# Fitting an antibody Fv to ribonuclease P protein component 1

The surface covered by the binder was a stretch of β-strands on ribonuclease P protein component 1 from Sulfolobaceae. Leucine, isoleucine and phenylalanine side chains lay exposed there, bordered by lysine-bearing loops and an arginine. The binder was an antibody Fv, made of a heavy and a light variable domain.

Target sequence: MIDLIGSKIKVLGHSDPSLIGREGIILFETKKTFLIQTQNKIIRVLKSNGIFEIYSENRKVILPGSKLVGRIEKRWL

Starting Fv: VH: QVQLVQSGAEVKKPGASVKVSCKASGYTSSAYLINWVRQAPGQGLEWMGWISPIIGYTNYAQKVQGRVTMTADTSTSTAYMDLRSLRSDDTAVYYCARTEFSEDDDHLEVTEVWGQGTTVTVSS VL: DIVMTQTPLSLSVTPGQPASISCKSSQSLQDHLGYNALYWYLQKPGQPPQLLIYETEHRASGVPDRFSGSGSGTDFTLKISRVEAEDVGIYYCMQNEEMPYTFGQGTKVEIK

Backbone model:
Amino acid sequence: MIDLIGSKIKVLGHSDPSLIGREGIILFETKKTFLIQTQNKIIRVLKSNGIFEIYSENRKVILPGSKLVGRIEKRWL
Amino acid sequence: QVQLVQSGAEVKKPGASVKVSCKASGYTSSAYLINWVRQAPGQGLEWMGWISPIIGYTNYAQKVQGRVTMTADTSTSTAYMDLRSLRSDDTAVYYCARTEFSEDDDHLEVTEVWGQGTTVTVSS
Amino acid sequence: DIVMTQTPLSLSVTPGQPASISCKSSQSLQDHLGYNALYWYLQKPGQPPQLLIYETEHRASGVPDRFSGSGSGTDFTLKISRVEAEDVGIYYCMQNEEMPYTFGQGTKVEIK
Repeated sequence: MIDLIGSKIKVLGHSDPSLIGREGIILFETKKTFLIQTQNKIIRVLKSNGIFEIYSENRKVILPGSKLVGRIEKRWL
Repeated sequence: QVQLVQSGAEVKKPGASVKVSCKASGYTSSAYLINWVRQAPGQGLEWMGWISPIIGYTNYAQKVQGRVTMTADTSTSTAYMDLRSLRSDDTAVYYCARTEFSEDDDHLEVTEVWGQGTTVTVSS
Repeated sequence: DIVMTQTPLSLSVTPGQPASISCKSSQSLQDHLGYNALYWYLQKPGQPPQLLIYETEHRASGVPDRFSGSGSGTDFTLKISRVEAEDVGIYYCMQNEEMPYTFGQGTKVEIK
């Protein structure tokens, strides 16, 4: 399953340093971005510029965002 | 083509509770929020919170935190807003609004549909 | 809370003439990608609000191209190039950059 909506995500590294350490729930994703609900904001985060910790199906996976670019039906985790 | 139909008007006394329903008809998608917004007579709009029915996640405005519960039943496509410990300043029209996210040609697209509103009157 | 201030609060327009509504936020609505979380709504008499513009400048589906949005940071504008009779109602700006989401106080647009 490669649908990340509803997964917990943490930004472990990013070219925008203000995003590092941000965490929340993935509400939606586009080809290039995550839409993440944090504590009081919905933030839009570029995939390709980051390294992410994602919890899906009770598993923790750490991936570079470059492996998460693209539409959900055309990628593997 | 989604329509939102809300439950009928309510008259309540201070201290009571009210539960407003919001039923979607037509096509639904998986990536949406149900926002609740109220409008006191002759006043502007006040956001109360939202629920993501698929994820089951909620966020409430601090002003109503502790008195409000938002729920959803995805099998009936119905969202609910339960407001407790009613006060006279809760008198308002309560709207549900469905905000849907999609992607068109690499950019985020937003679609939003509103229910007809539910009048809640709180008077002693 | 982010305060949204609209000007003018009331606007009387001759049909076919332009209209412009200003919305100012108490803090920046711009995110790290340069998007501004500013929305415009129209509430026609006796109807619920309807979305006109999302993210400052994008028209919602079915909204005529006489409506346009612009702005950045704290200063935003809705323009109606030629006001028509069906444009009567109260216009609200709204921000969803930070919870709670907040609306401006509204601008009533009327036909002279």

All structures and outcomes below came from a prediction model, and binding was never measured. Residues are numbered sequentially along each chain, not by an antibody numbering scheme.

At the start, heavy CDR-H2 lay over target I25 and L27, while CDR-H3 reached target F28, L35 and the loop at T30 and K31. The light chain met target N40, K41 and R44. Each round applied one or two swaps to the best design so far.

## Round 1

With light L33V and light Y101V, affinity for the target was predicted to fall. In CDR-L1, the shorter valine still touched target R44 and L46, while in CDR-L3 the faint contact between light Y101 and target I42 disappeared. Light D31 gained a salt bridge to target R44, but light M99 lost its backbone hydrogen bond to target N40. Trimming the side chains may have loosened the fit, and both swaps were dropped.

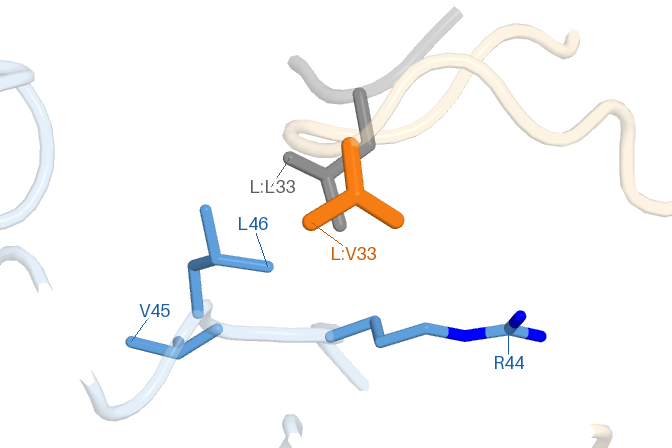
Light L33V beside target R44, V45 and L46, with the old side chain gray, the new one orange and the target's residues blue. Only one of the repeated predictions is pictured each time, with dashes for its possible hydrogen bonds; some don't hold up in repeat predictions, and the text doesn't count them.

## Round 2

Given heavy E103W and heavy D106K, the variant was expected to bind less well than the best design so far. In CDR-H3, heavy E103 had rested against target T30 and hydrogen-bonded to the backbone of K31, which heavy D106 grazed. The variant had no reliable pose to inspect, but exchanging acids for a bulky ring and a positive charge plausibly suited this lysine-rich loop poorly.

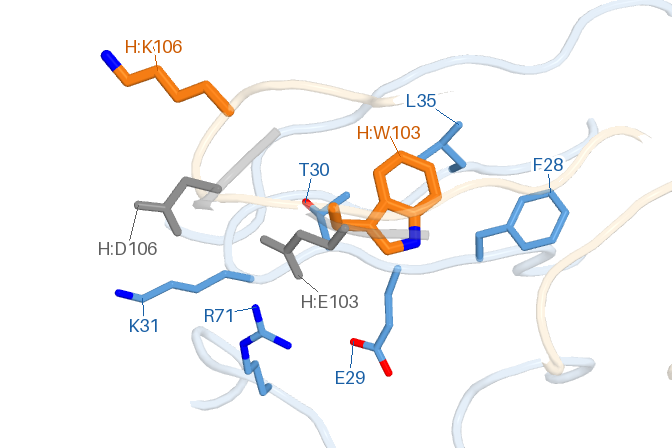
Heavy E103W and D106K near target F28, T30, K31 and R71.

## Round 3

Heavy F101Y and heavy L108V were assessed together, and in the model the binder greatly underperformed the best design so far. Both CDR-H3 residues had lain against target F28, with heavy F101 also reaching target L35. The variant could not be placed with confidence. An added hydroxyl in a nonpolar spot, a shortened leucine, or both may have spoiled the packing.

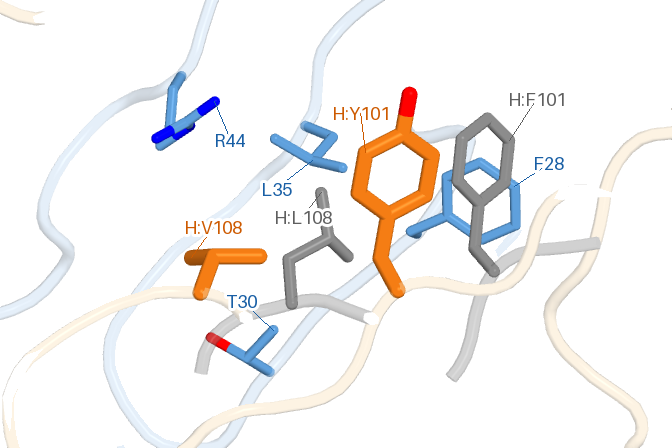
Heavy L108V and F101Y around target F28, T30, L35 and R44.

## Round 4

All told, the variant with heavy N59R and light M99Y was predicted to bind more weakly. Heavy N59 in CDR-H2 had brushed target Q37 and Q39, and light M99 in CDR-L3 had met target N40 through packing and a backbone hydrogen bond. Larger side chains may have crowded this turn, although the new pose was too uncertain to show it.

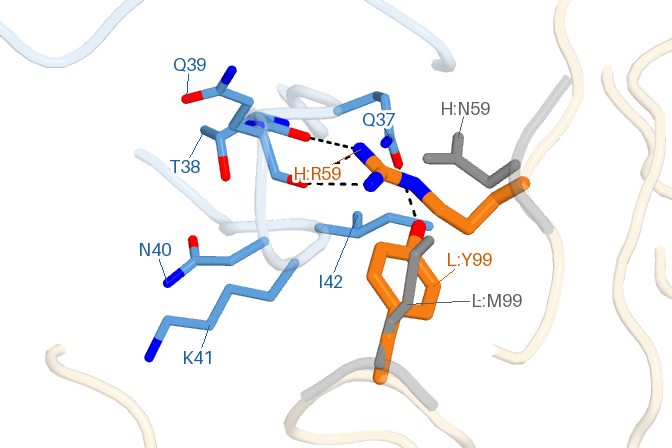
Light M99Y and heavy N59R along the target segment from Q37 to I42.

## Round 5

The next swap was heavy Y32H, and predicted binding improved. Neither residue at this CDR-H1 position touched the target consistently, so direct contacts did not explain the gain. The changes appeared in CDR-H3, where heavy E103 shifted from target T30 and K31 toward F28 and R71, and heavy D105 gained a hydrogen bond to target T30. The effect was probably indirect, and the swap was carried forward.

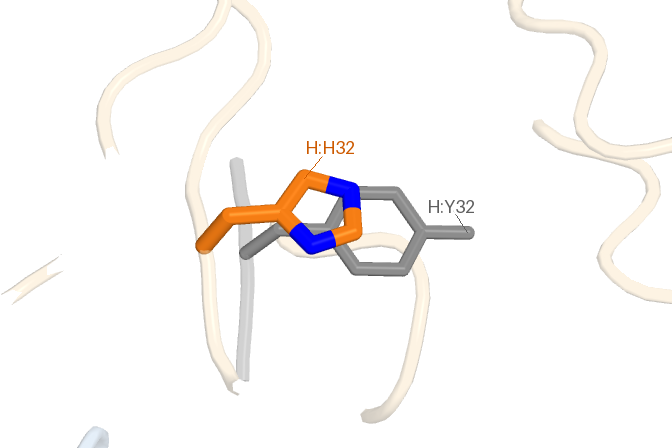
Heavy Y32H, with no target residue close enough to be drawn.

## Round 6

When the binder carried heavy D105N and light E97R, its computed affinity fell. Heavy D105 had hydrogen-bonded to target T30 and the backbone of K31 and K32, whereas asparagine, similar in shape but uncharged, held no lasting contact. In CDR-L3, the salt bridge from light E97 to target K41 gave way to neighbouring positive charges. Either change could account for the loss.

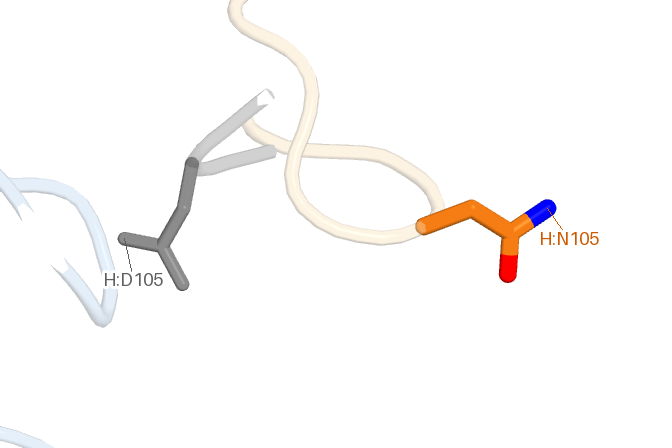
Heavy D105N, with the old binder laid onto the new pose and no target residue near enough to draw.

## Round 7

Given heavy I55N and light E98D, the variant was expected to fall far short of the best design so far. Heavy I55 in CDR-H2 had covered target I5, G6 and L27, and light E98 in CDR-L3 had leaned on target K41. No dependable pose emerged. A polar amide is a poor match for that greasy patch, though the shortened light-chain acid may also have contributed.

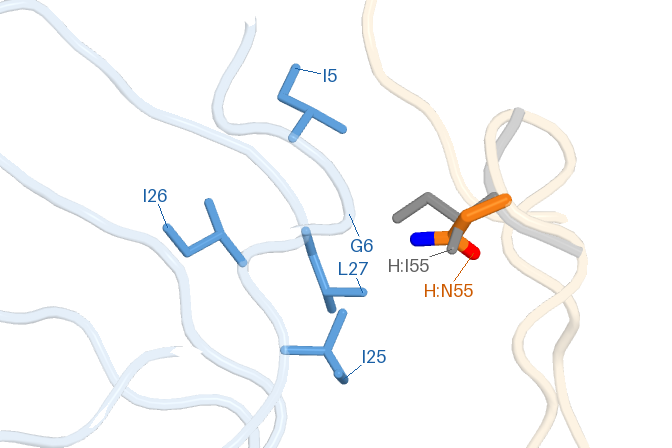
Heavy I55N near target I5, G6, I25 and L27, with the variant laid onto the earlier design's pose.

## Round 8

Assessed with heavy D105T and light Y35D, the binder underperformed the best design so far in the prediction. Threonine kept none of the aspartate's hold on the target T30–K32 loop. In CDR-L1, light D35 formed a salt bridge with target R44, against which the tyrosine had packed, but light E55 lost its own bridge to that arginine. The new ion pair thus merely replaced an old one.

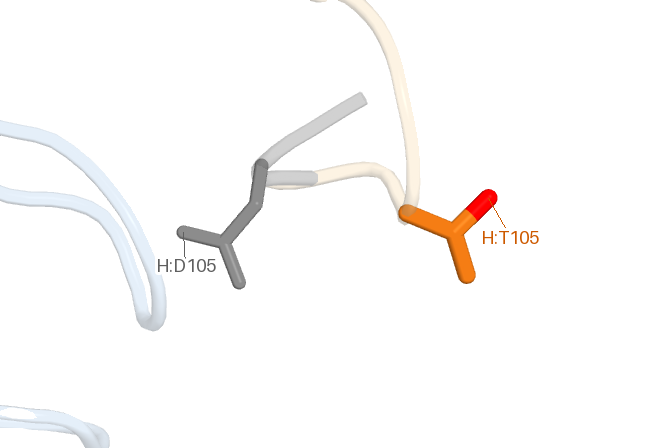
Heavy D105T, with the old binder laid onto the new pose and no target residue within drawing range.

## Round 9

The variant with heavy S29F and heavy E103D was, on the whole, modelled as a weaker binder. Heavy position 29 in CDR-H1 stayed clear of the target. Heavy E103 had formed a salt bridge with target R71, but the shorter aspartate bonded to the T30–K32 loop instead, and heavy D105 lost its hydrogen bond to target T30. One acid seemed to have displaced another, although the phenylalanine could have acted indirectly.

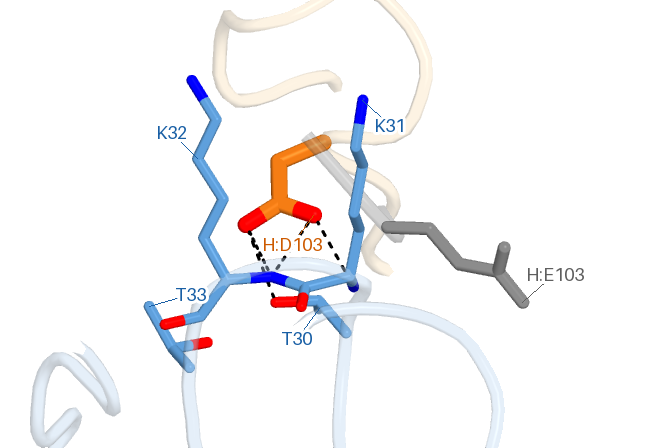
Heavy E103D beside target T30, K31, K32 and T33, with the old binder laid onto the new pose.

## Round 10

This round concerned heavy Y57V and heavy H107P, with which predicted binding improved. In CDR-H2, the tyrosine had covered target I25 and Q37, while valine only skimmed I25. Heavy position 107 made no regular contact before or after, but proline restricts the backbone and may have helped shape CDR-H3.

Heavy E103 gained a backbone hydrogen bond with target K31, heavy D104 formed a salt bridge to the same lysine, and heavy L33 settled against target F28. Both swaps were kept, and neither could be credited alone.

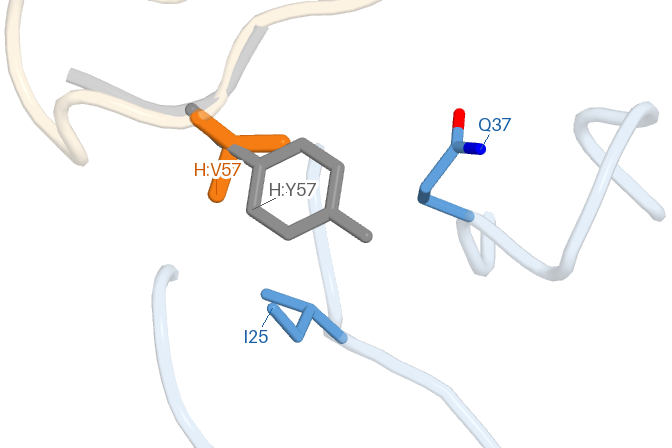
Heavy Y57V next to target I25 and Q37.

## Round 11

Once the binder carried heavy L33Y and heavy D105Q, its predicted affinity dropped sharply. Tyrosine in CDR-H1 failed to keep the leucine's contact with target F28, and glutamine lost the aspartate's hydrogen bonds to the target T30–K32 loop. The salt bridge from heavy D104 to target K31 went too. Both replacements may have been too long for their sites.

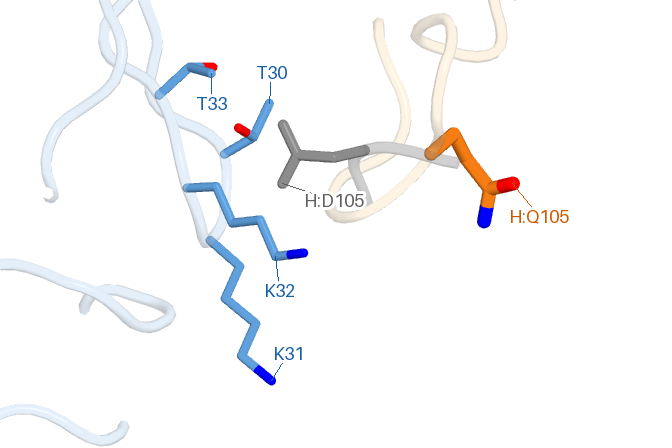
Heavy D105Q beside target T30, K31, K32 and T33.

## Round 12

Given heavy H32Y, which reversed the swap of round 5, the variant was expected to roughly equal the best design so far. Both rings made only glancing contact with target F28. The earlier advantage of histidine apparently depended on its surroundings, which had since changed. Histidine stayed in the design.

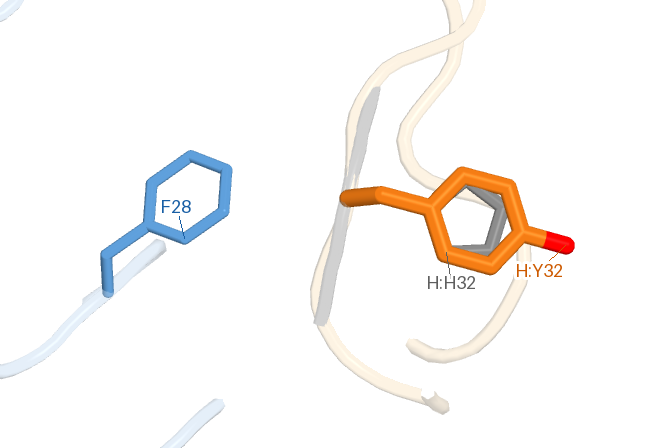
Heavy H32Y near target F28.

## Round 13

With heavy F101R and heavy D104M under assessment, the modelled binder performed far below the best design so far. Arginine gave up the phenylalanine's packing on target F28 and L35 and put a positive charge near target R44. Methionine touched target R71 but could not replace the salt bridge to K31. A nonpolar site had received a charge, and a charged site a nonpolar group, so both probably hurt.

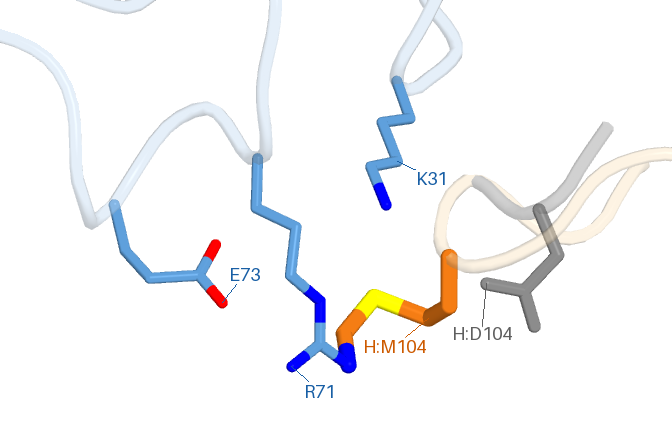
Heavy D104M among target K31, R71 and E73.

## Round 14

All told, the heavy L33D variant was predicted to bind much more weakly. The leucine had rested on target F28, and with aspartate the complex had no trustworthy pose. This lone swap showed that the position mattered. A carboxylate is costly to bury beside an aromatic ring, and the tyrosine of round 11 had also lost the contact, suggesting a need for a medium-sized aliphatic side chain.

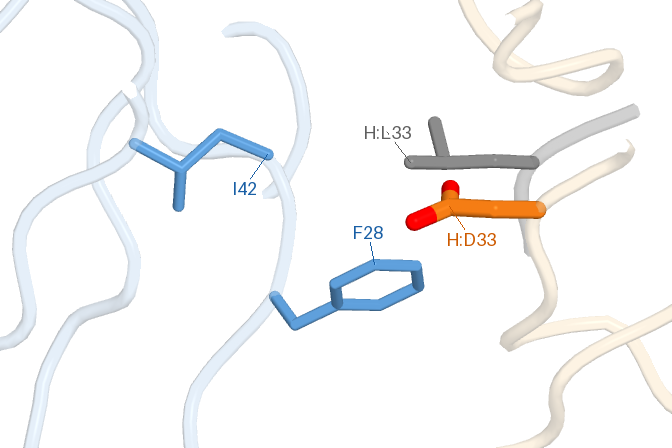
Heavy L33D near target F28 and I42.

## Round 15

Next came heavy I55Q and heavy S102L, and computed binding worsened greatly. Glutamine still reached target I5 and L27 but no longer G6, and leucine in CDR-H3 lost the serine's slight touch on target T30. Heavy E103 and D104 also lost their bonds to target K31. The damage could have come from polarity on the hydrophobic patch, as suspected in round 7, or from a disturbed CDR-H3.

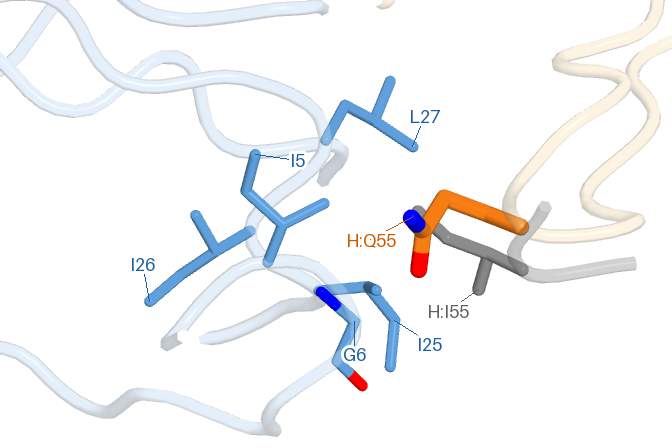
Heavy I55Q over target I5, G6, I25 and L27.

## Round 16

With heavy T99F and light Y35M in the binder, affinity was predicted to fall steeply. Heavy T99, at the base of CDR-H3, had only just reached target F28, while light Y35 had supported target R44. The variant's placement was uncertain. Phenylalanine may have overfilled a small space, and methionine lacked a flat ring to lay against the arginine.

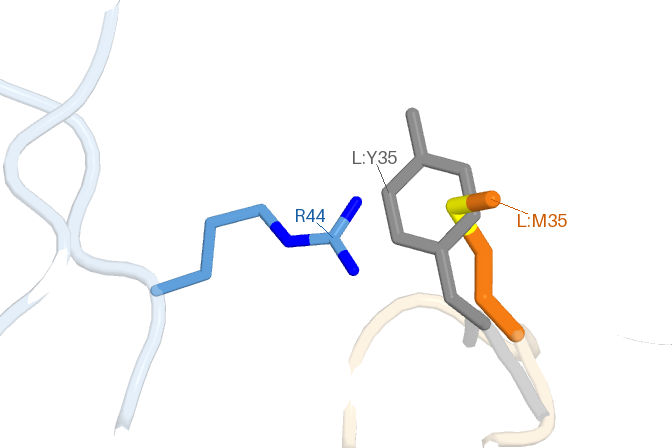
Light Y35M beside target R44, with the variant laid onto the earlier design's pose.

## Round 17

Given light Y35G alone, the variant was expected to trail the best design so far. Glycine made no contact with target R44, and the salt bridge from light E55 in CDR-L2 to that arginine vanished, as it had in round 8. The tyrosine probably held the arginine where the glutamate could reach it.

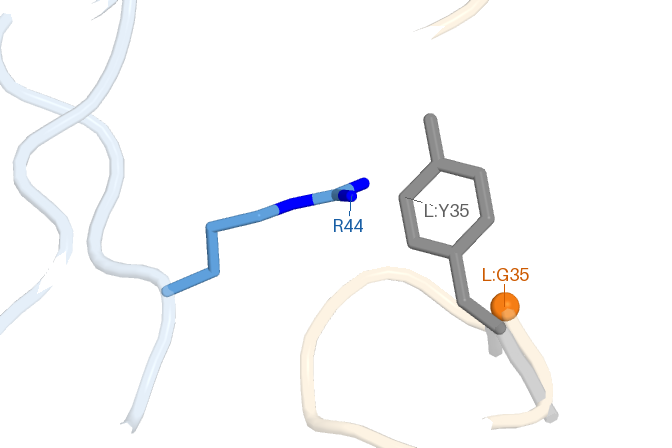
Light Y35G beside target R44.

## Round 18

Heavy S52H and light E97Y were assessed, and the binder was predicted to outperform the best design so far. In CDR-H2, serine had made no stable contact, whereas histidine hydrogen-bonded to the backbone of target L27 and nestled against L27 and F28. Light Y97 replaced the salt bridge to target K41 with a hydrogen bond and packing. Although heavy I55 lost touch with target L27, the new rings plausibly filled out the interface. Both swaps were kept, their separate shares unknown.

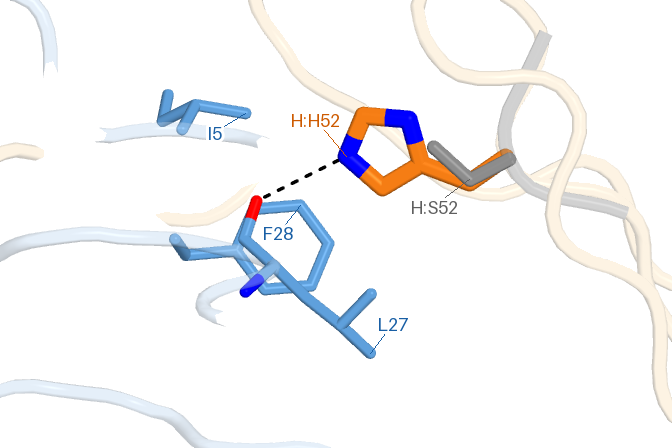
Heavy S52H beside target I5, L27 and F28.

## The final design

The best design overall came from round 18 and carried heavy Y32H, S52H, Y57V and H107P with light E97Y. It was predicted to bind far better than the starting Fv, through a confidently modelled interface.

Final Fv: VH: QVQLVQSGAEVKKPGASVKVSCKASGYTSSAHLINWVRQAPGQGLEWMGWIHPIIGVTNYAQKVQGRVTMTADTSTSTAYMDLRSLRSDDTAVYYCARTEFSEDDDPLEVTEVWGQGTTVTVSS VL: DIVMTQTPLSLSVTPGQPASISCKSSQSLQDHLGYNALYWYLQKPGQPPQLLIYETEHRASGVPDRFSGSGSGTDFTLKISRVEAEDVGIYYCMQNYEMPYTFGQGTKVEIK

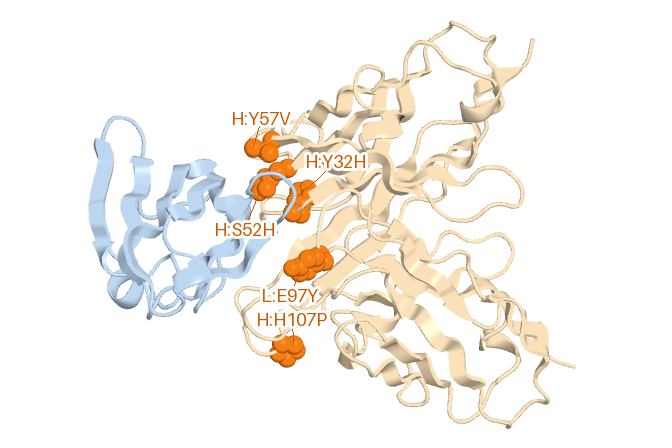
The whole final complex, with the target pale blue, the binder pale orange and the side chains that differ from the start shown as orange spheres.

## What the target wants from a binder

The predictions favored nonpolar cover for the target's exposed strands: heavy L33 and F101 on target F28, heavy W50 on target L27 and I42, and heavy I55 on target I5 and G6. Histidine at heavy 52 combined such packing with a hydrogen bond to the target backbone.

At the target T30–K32 loop, they favored short acids. Heavy D105 accepted hydrogen bonds that asparagine, threonine and glutamine all failed to keep, while heavy D104 and D106 paired with target K31 and K32. Target R44 was best served by the ring of light Y35 together with the acid of light E55. Target K41 accommodated glutamate or tyrosine at light 97, and light M99 met the backbone of target N40.

The changes to avoid, on these predictions, were charged or polar groups in place of the hydrophobic contacts, positive charges facing the target's lysines and arginines, and loss of heavy D105 or light Y35. Only the warnings against aspartate at heavy 33 and glycine at light 35 rested on single swaps; the others were inferred from pairs.